Interviewer: The target is a DUF2849 domain-containing protein from Saccharibacter: MKRLSHLSPDECVLLTAARLLDGRIVWRGQDGRWFDRVAQATCLTAEESAAALEEATAQAARQGVMGVYPVVARKGAPPQPVSMKEHIRAFGPTVHPEFSYAPQPEASS

The starting minibinder is: SHKELFIILMNRIKDPKERERVGLNTMTNIFPAEIDDDKFSAKEILEKFLQGLKLLQKFLKNGDPPEVFLEKFMKLIQ

Structure prediction before any mutation:
Amino acid sequence: MKRLSHLSPDECVLLTAARLLDGRIVWRGQDGRWFDRVAQATCLTAEESAAALEEATAQAARQGVMGVYPVVARKGAPPQPVSMKEHIRAFGPTVHPEFSYAPQPEASS
Amino acid sequence: SHKELFIILMNRIKDPKERERVGLNTMTNIFPAEIDDDKFSAKEILEKFLQGLKLLQKFLKNGDPPEVFLEKFMKLIQ
């Protein structure tokens, strides 16, 4: 559910898209780049989000992404999308490890 | 659209591991775009996504056209 005009003080806006090449879910972060991990997303204020969304949408084709849209999240490290459907998009379903696409890059050290 | 991307990529990619990765990516983009979260609780949304994963797993193993998967998936989440 999109509630950009009613953000709580602990909420922010993330921008997300899908990479055209392989459908990879990406998050807009520093310097307007797209990153694979929601932890790398810029937490925007509601005021910042409108201009950022417009800029990201204009650059999307050149950057190889589609479907740029805003997601409300609770601030944190990583930020936590507030809706279940967007939480699943960001982190995958946590109760079924065989379906998780975020294999742990466990440092063996 | 994300559904069109799913069809294009599933028809293009032949390697089974890549098809699985990409199929999950694109299904996961379709899901939040199409599910009406005003109709379902958070628990129901999670359950529907998990059922969608089972549909995807069957599709990847049985060679159905991607359009058949999408028809079943859309019925599941509406």

Where do they meet?

Designer: Binder helices 1 and 2 meet the target's L21–I25 stretch, helix 2 and the following loop reach target K85 and R89, and helix 3 covers target M84, I88 and P93. Every structure and outcome here is computed, with nothing measured. Each candidate is compared with the baseline, the best design so far.

Interviewer: What does I45M+F49R do?

Designer: It scores far below the baseline. In binder helix 3, I45 lies against target M84 and K85, and F49 against target I88 and P93. No reliable complex emerges afterward, perhaps because arginine brings charge into a hydrophobic patch.

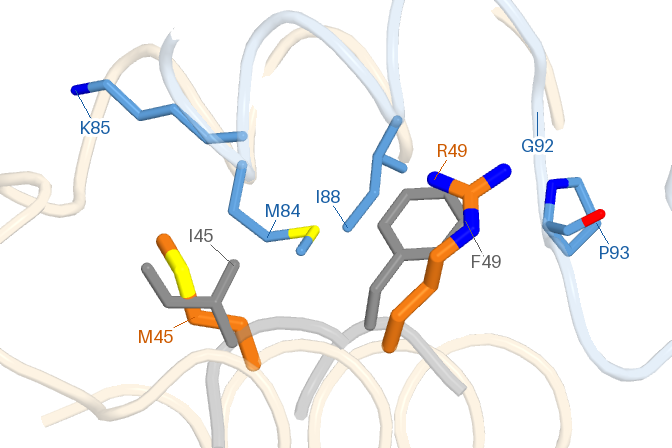
I45M+F49R near target M84, K85, I88 and P93, with old side chains gray, new ones orange and target residues blue. The close-ups each come from a single predicted structure, whose polar contacts are dashed; the text goes by what most predictions agree on, which may be fewer bonds.

Interviewer: And N29A+I45K?

Designer: The pair is predicted to be very damaging, leaving the placement uncertain. N29, in helix 2, hydrogen-bonds to target R89 and the target G23 backbone, which alanine's side chain cannot do. Lysine at 45 would also bring positive charge near target K85.

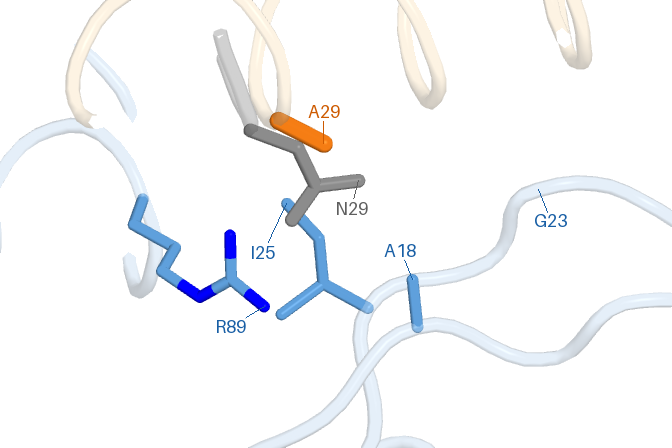
N29A near target G23 and R89.

Interviewer: What about L24K+F49Y?

Designer: This ranks higher, and both mutations enter the baseline. Y49 preserves the aromatic contact with target I88 and P93. In helix 2, L24 only grazes target F99, and K24 has no lasting partner. The contacts don't explain the gain.

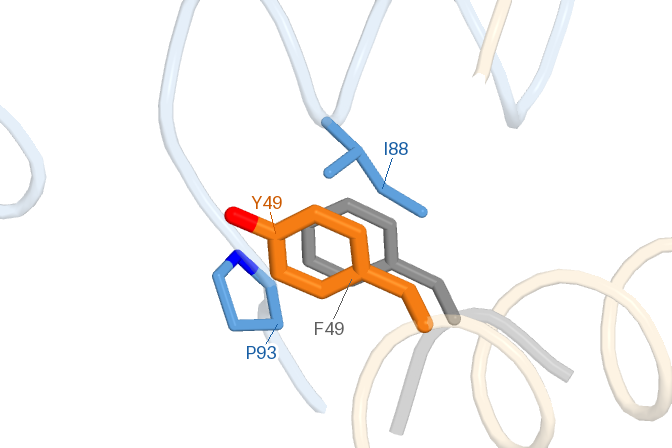
F49Y near target I88 and P93.

Interviewer: How does L9P+L50P fare?

Designer: It ranks far lower. L9, in helix 1, touches target L21 and D22, while L50, in helix 3, touches target P93. Prolines probably disrupt these helices, and no dependable arrangement is found.

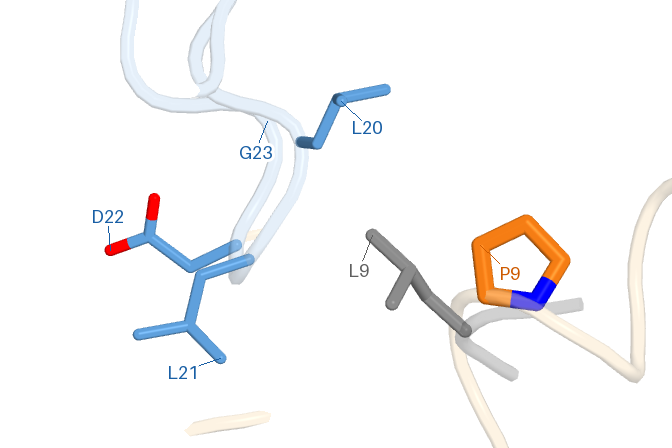
L9P, laid onto the earlier design's pose, near target L21 and D22.

Interviewer: And L9Y+R21N?

Designer: It is predicted to be tolerated, scoring about level, so the baseline stays. Y9 trades leucine's contacts for a hydrogen bond to the target L20 backbone. N21, in helix 2, loses arginine's salt bridge to target D22. These changes may offset each other.

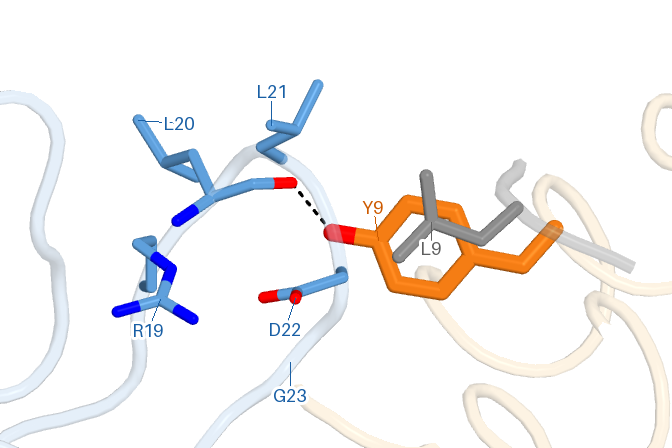
L9Y near target L20, L21 and D22.

Interviewer: What happens with N25Y+L46W?

Designer: It is predicted to bind much more weakly. In helix 2, Y25 still touches target G23 and R24 but loses asparagine's hydrogen bond to the target D22 backbone. In helix 3, W46 meets target F99 instead of P93. The binder shifts, possibly to accommodate the rings, and its L9, R21 and L50 lose contacts.

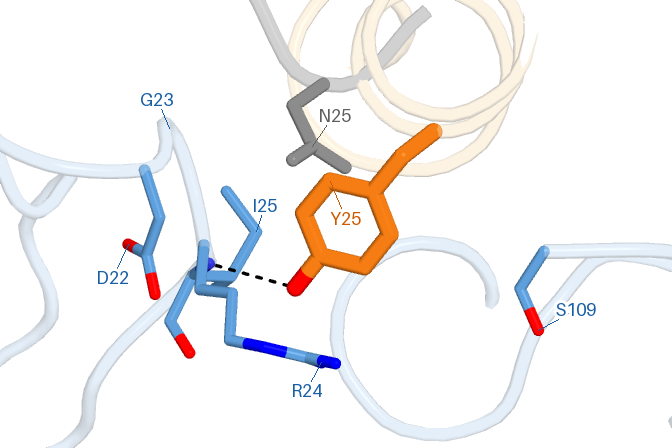
N25Y near target D22, G23 and R24.

Interviewer: What of P32M+I35V?

Designer: That scores below the baseline. M32, in helix 2, keeps proline's backbone hydrogen bond to target K85 and also reaches target I88 and R89. V35, in the loop, adds a backbone bond to target K85. However, binder L5 loses target M66 and binder T28 loses target R89, which may outweigh those additions.

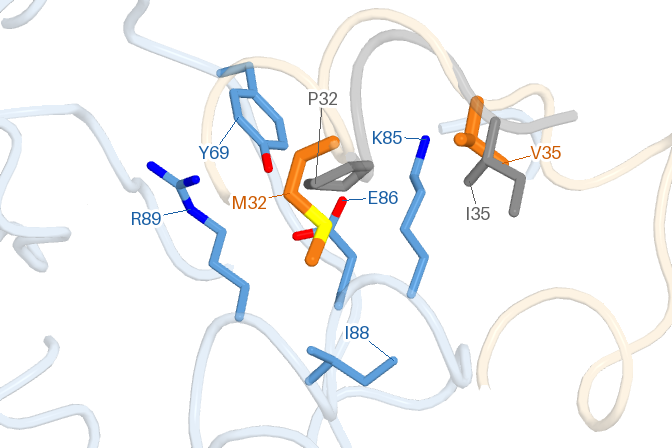
P32M+I35V near target K85, I88 and R89.

Interviewer: And L9W+D37L?

Designer: It ranks much lower, with no trustworthy docking. Leucine cannot replace the salt bridge from the binder's loop residue D37 to target K85. Tryptophan may also fit poorly against target L21 and D22, though the effects cannot be separated.

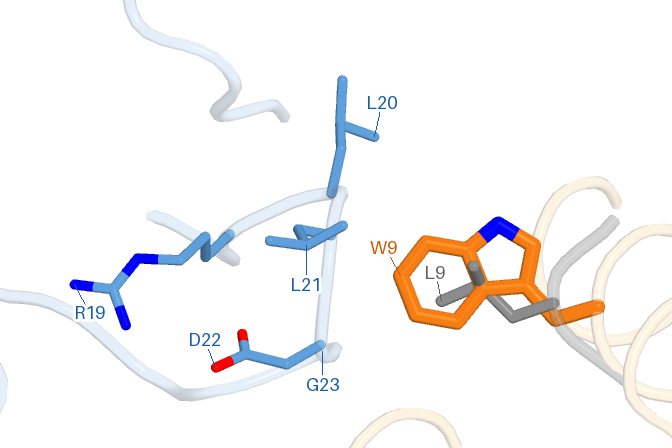
L9W near target L21 and D22.

Interviewer: How about V22H+N29T?

Designer: This is predicted to be strongly damaging, and the complex is unresolved. Histidine replaces a compact helix 2 valine touching target D22. Threonine is polar, but may be too short to link target G23 and R89 as N29 does.

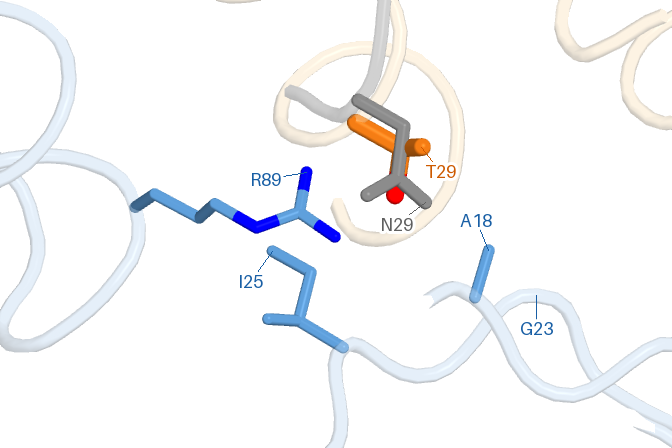
N29T near target G23 and R89.

Interviewer: What does N29Q+K58E give?

Designer: It is predicted to bind more tightly, and both mutations carry forward. Q29 keeps the bonds to target G23 and R89, adds hydrogen bonds to the backbones of target A17 and R24, and touches target A18 and I25. Binder I35 gains a backbone bond to target K85, while binder D37 loses its salt bridge. Glutamine's longer reach is a plausible cause, since helix 3 position 58 has no persistent contact either way, but it isn't isolated.

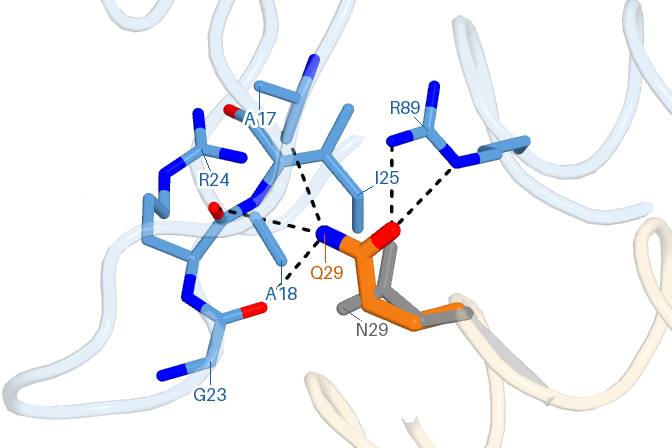
N29Q near target A17, G23, R24 and R89.

Interviewer: And N25L+D37Y?

Designer: It scores far below the baseline, without a credible placement. Leucine cannot reproduce N25's hydrogen bond to the target D22 backbone, and tyrosine puts a bulky ring where aspartate sits against target K85. Either could matter.

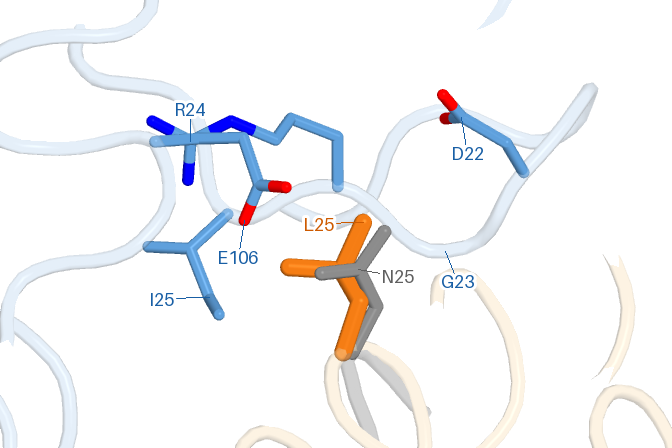
N25L, laid onto the earlier design's pose, near target D22, G23 and R24.

Interviewer: What about F31A+L53F?

Designer: The candidate ranks far lower. F31, in helix 2, only brushes target I88, and L53, in helix 3, has no consistent partner by now. Those contacts don't explain why the predicted complex becomes unreliable, though the binder's own packing might suffer.

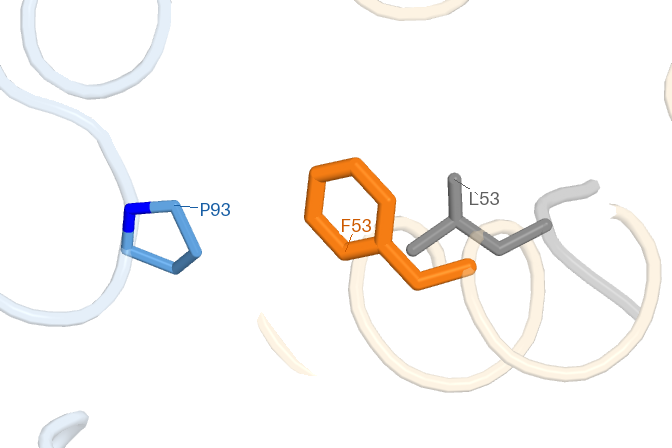
L53F near target P93.

Interviewer: And V22R+A42Y?

Designer: It is predicted to be very damaging, with no clear binding arrangement. V22 touches target D22, and A42, in helix 3, touches target M84. Arginine could in principle pair with the aspartate, but both replacements are much larger and may crowd the interface.

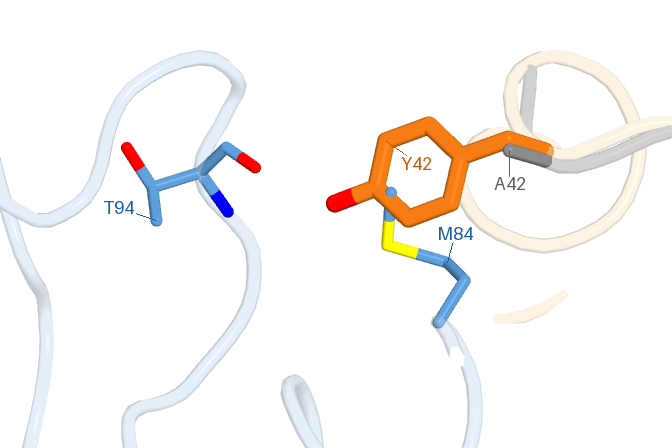
A42Y, laid onto the earlier design's pose, near target M84 and T94.

Interviewer: How does L9F+L50R compare?

Designer: It scores well below the baseline, by a large margin. F9 retains target L21 and D22, whereas R50 only skims target P93 and T94. Binder L46 gains target I88, and binder L5 loses target L20. Losing leucine's hydrophobic cover over the proline is a likely contributor.

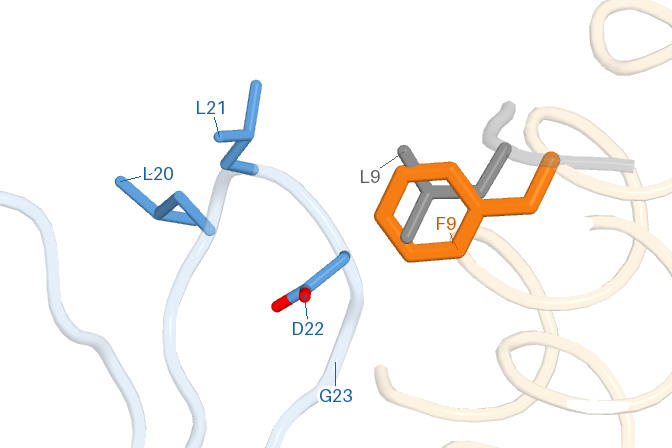
L9F near target L21 and D22.

Interviewer: What about P32S+L46I?

Designer: It is predicted to be advantageous, and both mutations join the baseline. S32 keeps the backbone bond to target K85 and exchanges proline's close contacts for a hydrogen bond to target R89. I46 touches target M84, where leucine touched P93. Either could help, despite binder L5 losing target M66 and binder T28 losing target R89.

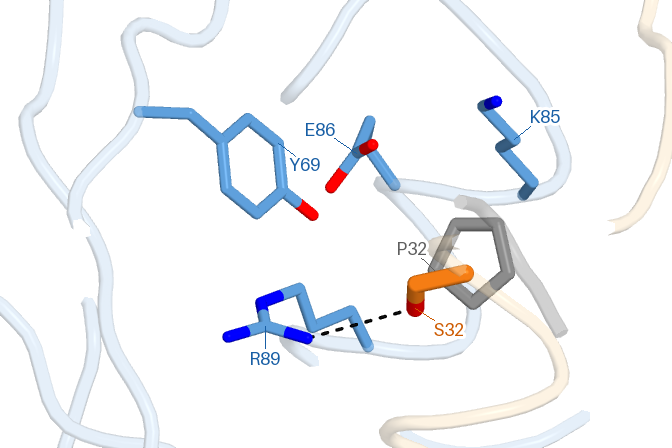
P32S near target K85 and R89.

Interviewer: And H2F+T26D?

Designer: This is predicted to bind far more weakly. In helix 1, F2 contacts target A18 rather than histidine's partner, M66. In helix 2, T26 grazes target D22 and G23, and D26 only the latter. Binder T28 regains target R89, but binder L9 loses target L21 and binder N25 loses its bond to target D22. Repulsion between the aspartates may contribute.

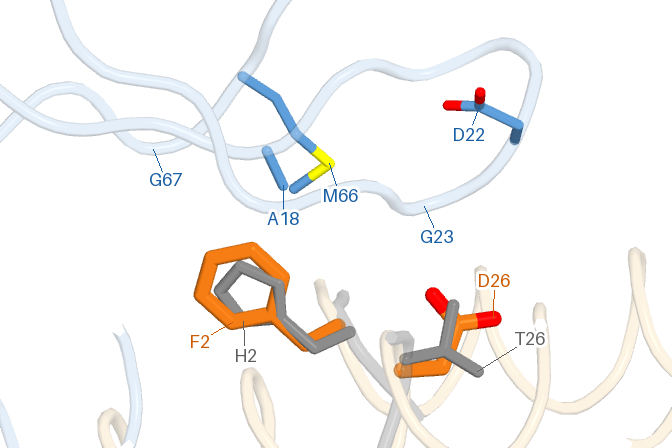
H2F+T26D near target A18, D22, G23 and M66.

Interviewer: What happens with S32E+D37Q?

Designer: It ranks much lower, and the binder's position becomes uncertain. In the baseline, S32 bonds to target K85 and R89, and D37 hydrogen-bonds to target S83 while touching K85. Glutamate's charge suits these basic residues, but both longer side chains may fit poorly.

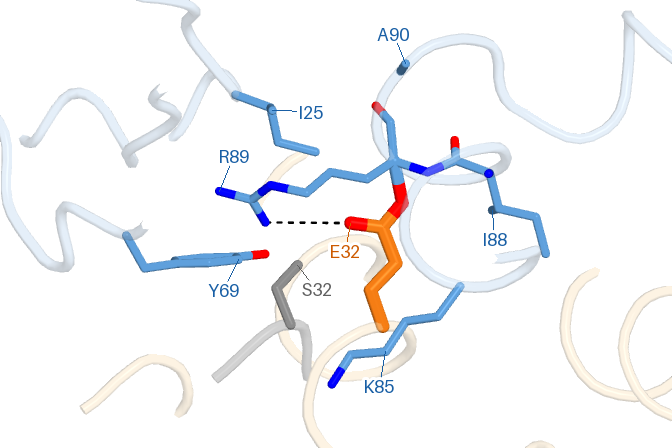
S32E near target K85 and R89.

Interviewer: And V22A+S32N?

Designer: It scores below the baseline. N32 keeps serine's bonds, adds one to the target K85 backbone and lies against target R89. But A22 has just a faint contact with target D22, binder R21 and N25 lose their bonds to that aspartate, and binder L9 loses target L21. That loosening may outweigh the additions.

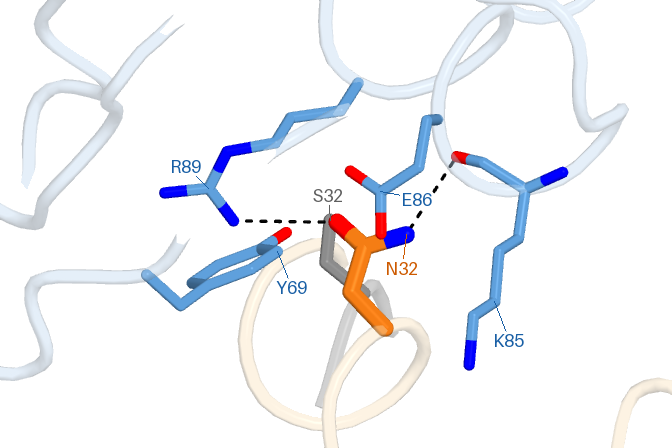
S32N near target K85 and R89.

Interviewer: Which design comes out best overall?

Designer: The one carrying L24K+N29Q+P32S+L46I+F49Y+K58E. It ranks far higher than the start, and its interface is confidently predicted.

Its sequence is: SHKELFIILMNRIKDPKERERVGKNTMTQIFSAEIDDDKFSAKEIIEKYLQGLKLLQEFLKNGDPPEVFLEKFMKLIQ

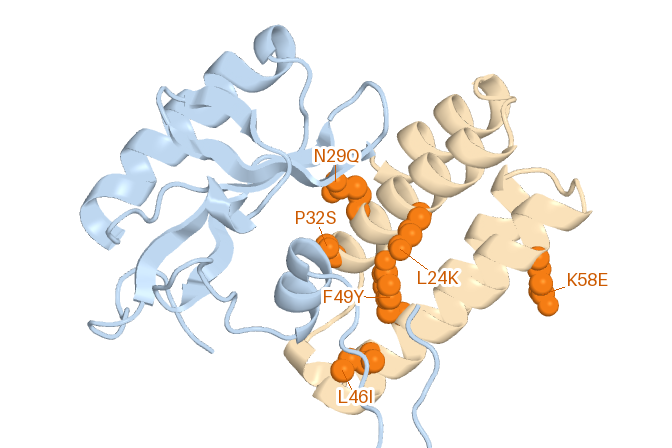
The whole final complex, with the target pale blue, the binder pale orange and side chains differing from the start as orange spheres.

Interviewer: So what does this target want from a binder?

Designer: The predictions favor a polar center with hydrophobic flanks. Binder Q29 links the target's G23 and R24 backbone to R89, and a small serine at 32 bonds to target K85 and R89. Binder N25, compact V22 and R21 hold target D22, although losing R21 is tolerated alongside L9Y. In the loop, binder I35 and D37 meet target K85, with the aspartate also bonding to target S83.

On one flank, binder L5 and L9 cover target L20 and L21. On the other, binder A42, I45 and I46 cover target M84, aromatic Y49 covers target I88 and P93, and L50 also meets that proline.

The predictions disfavor prolines at 9 and 50, positive charges at 45, 49 and 50, bulk at 22 and 42, shorter side chains at 29, and replacing N25 or D37. Because the mutations come in pairs, each preference is an inference, and extra contacts in one place can come with losses elsewhere.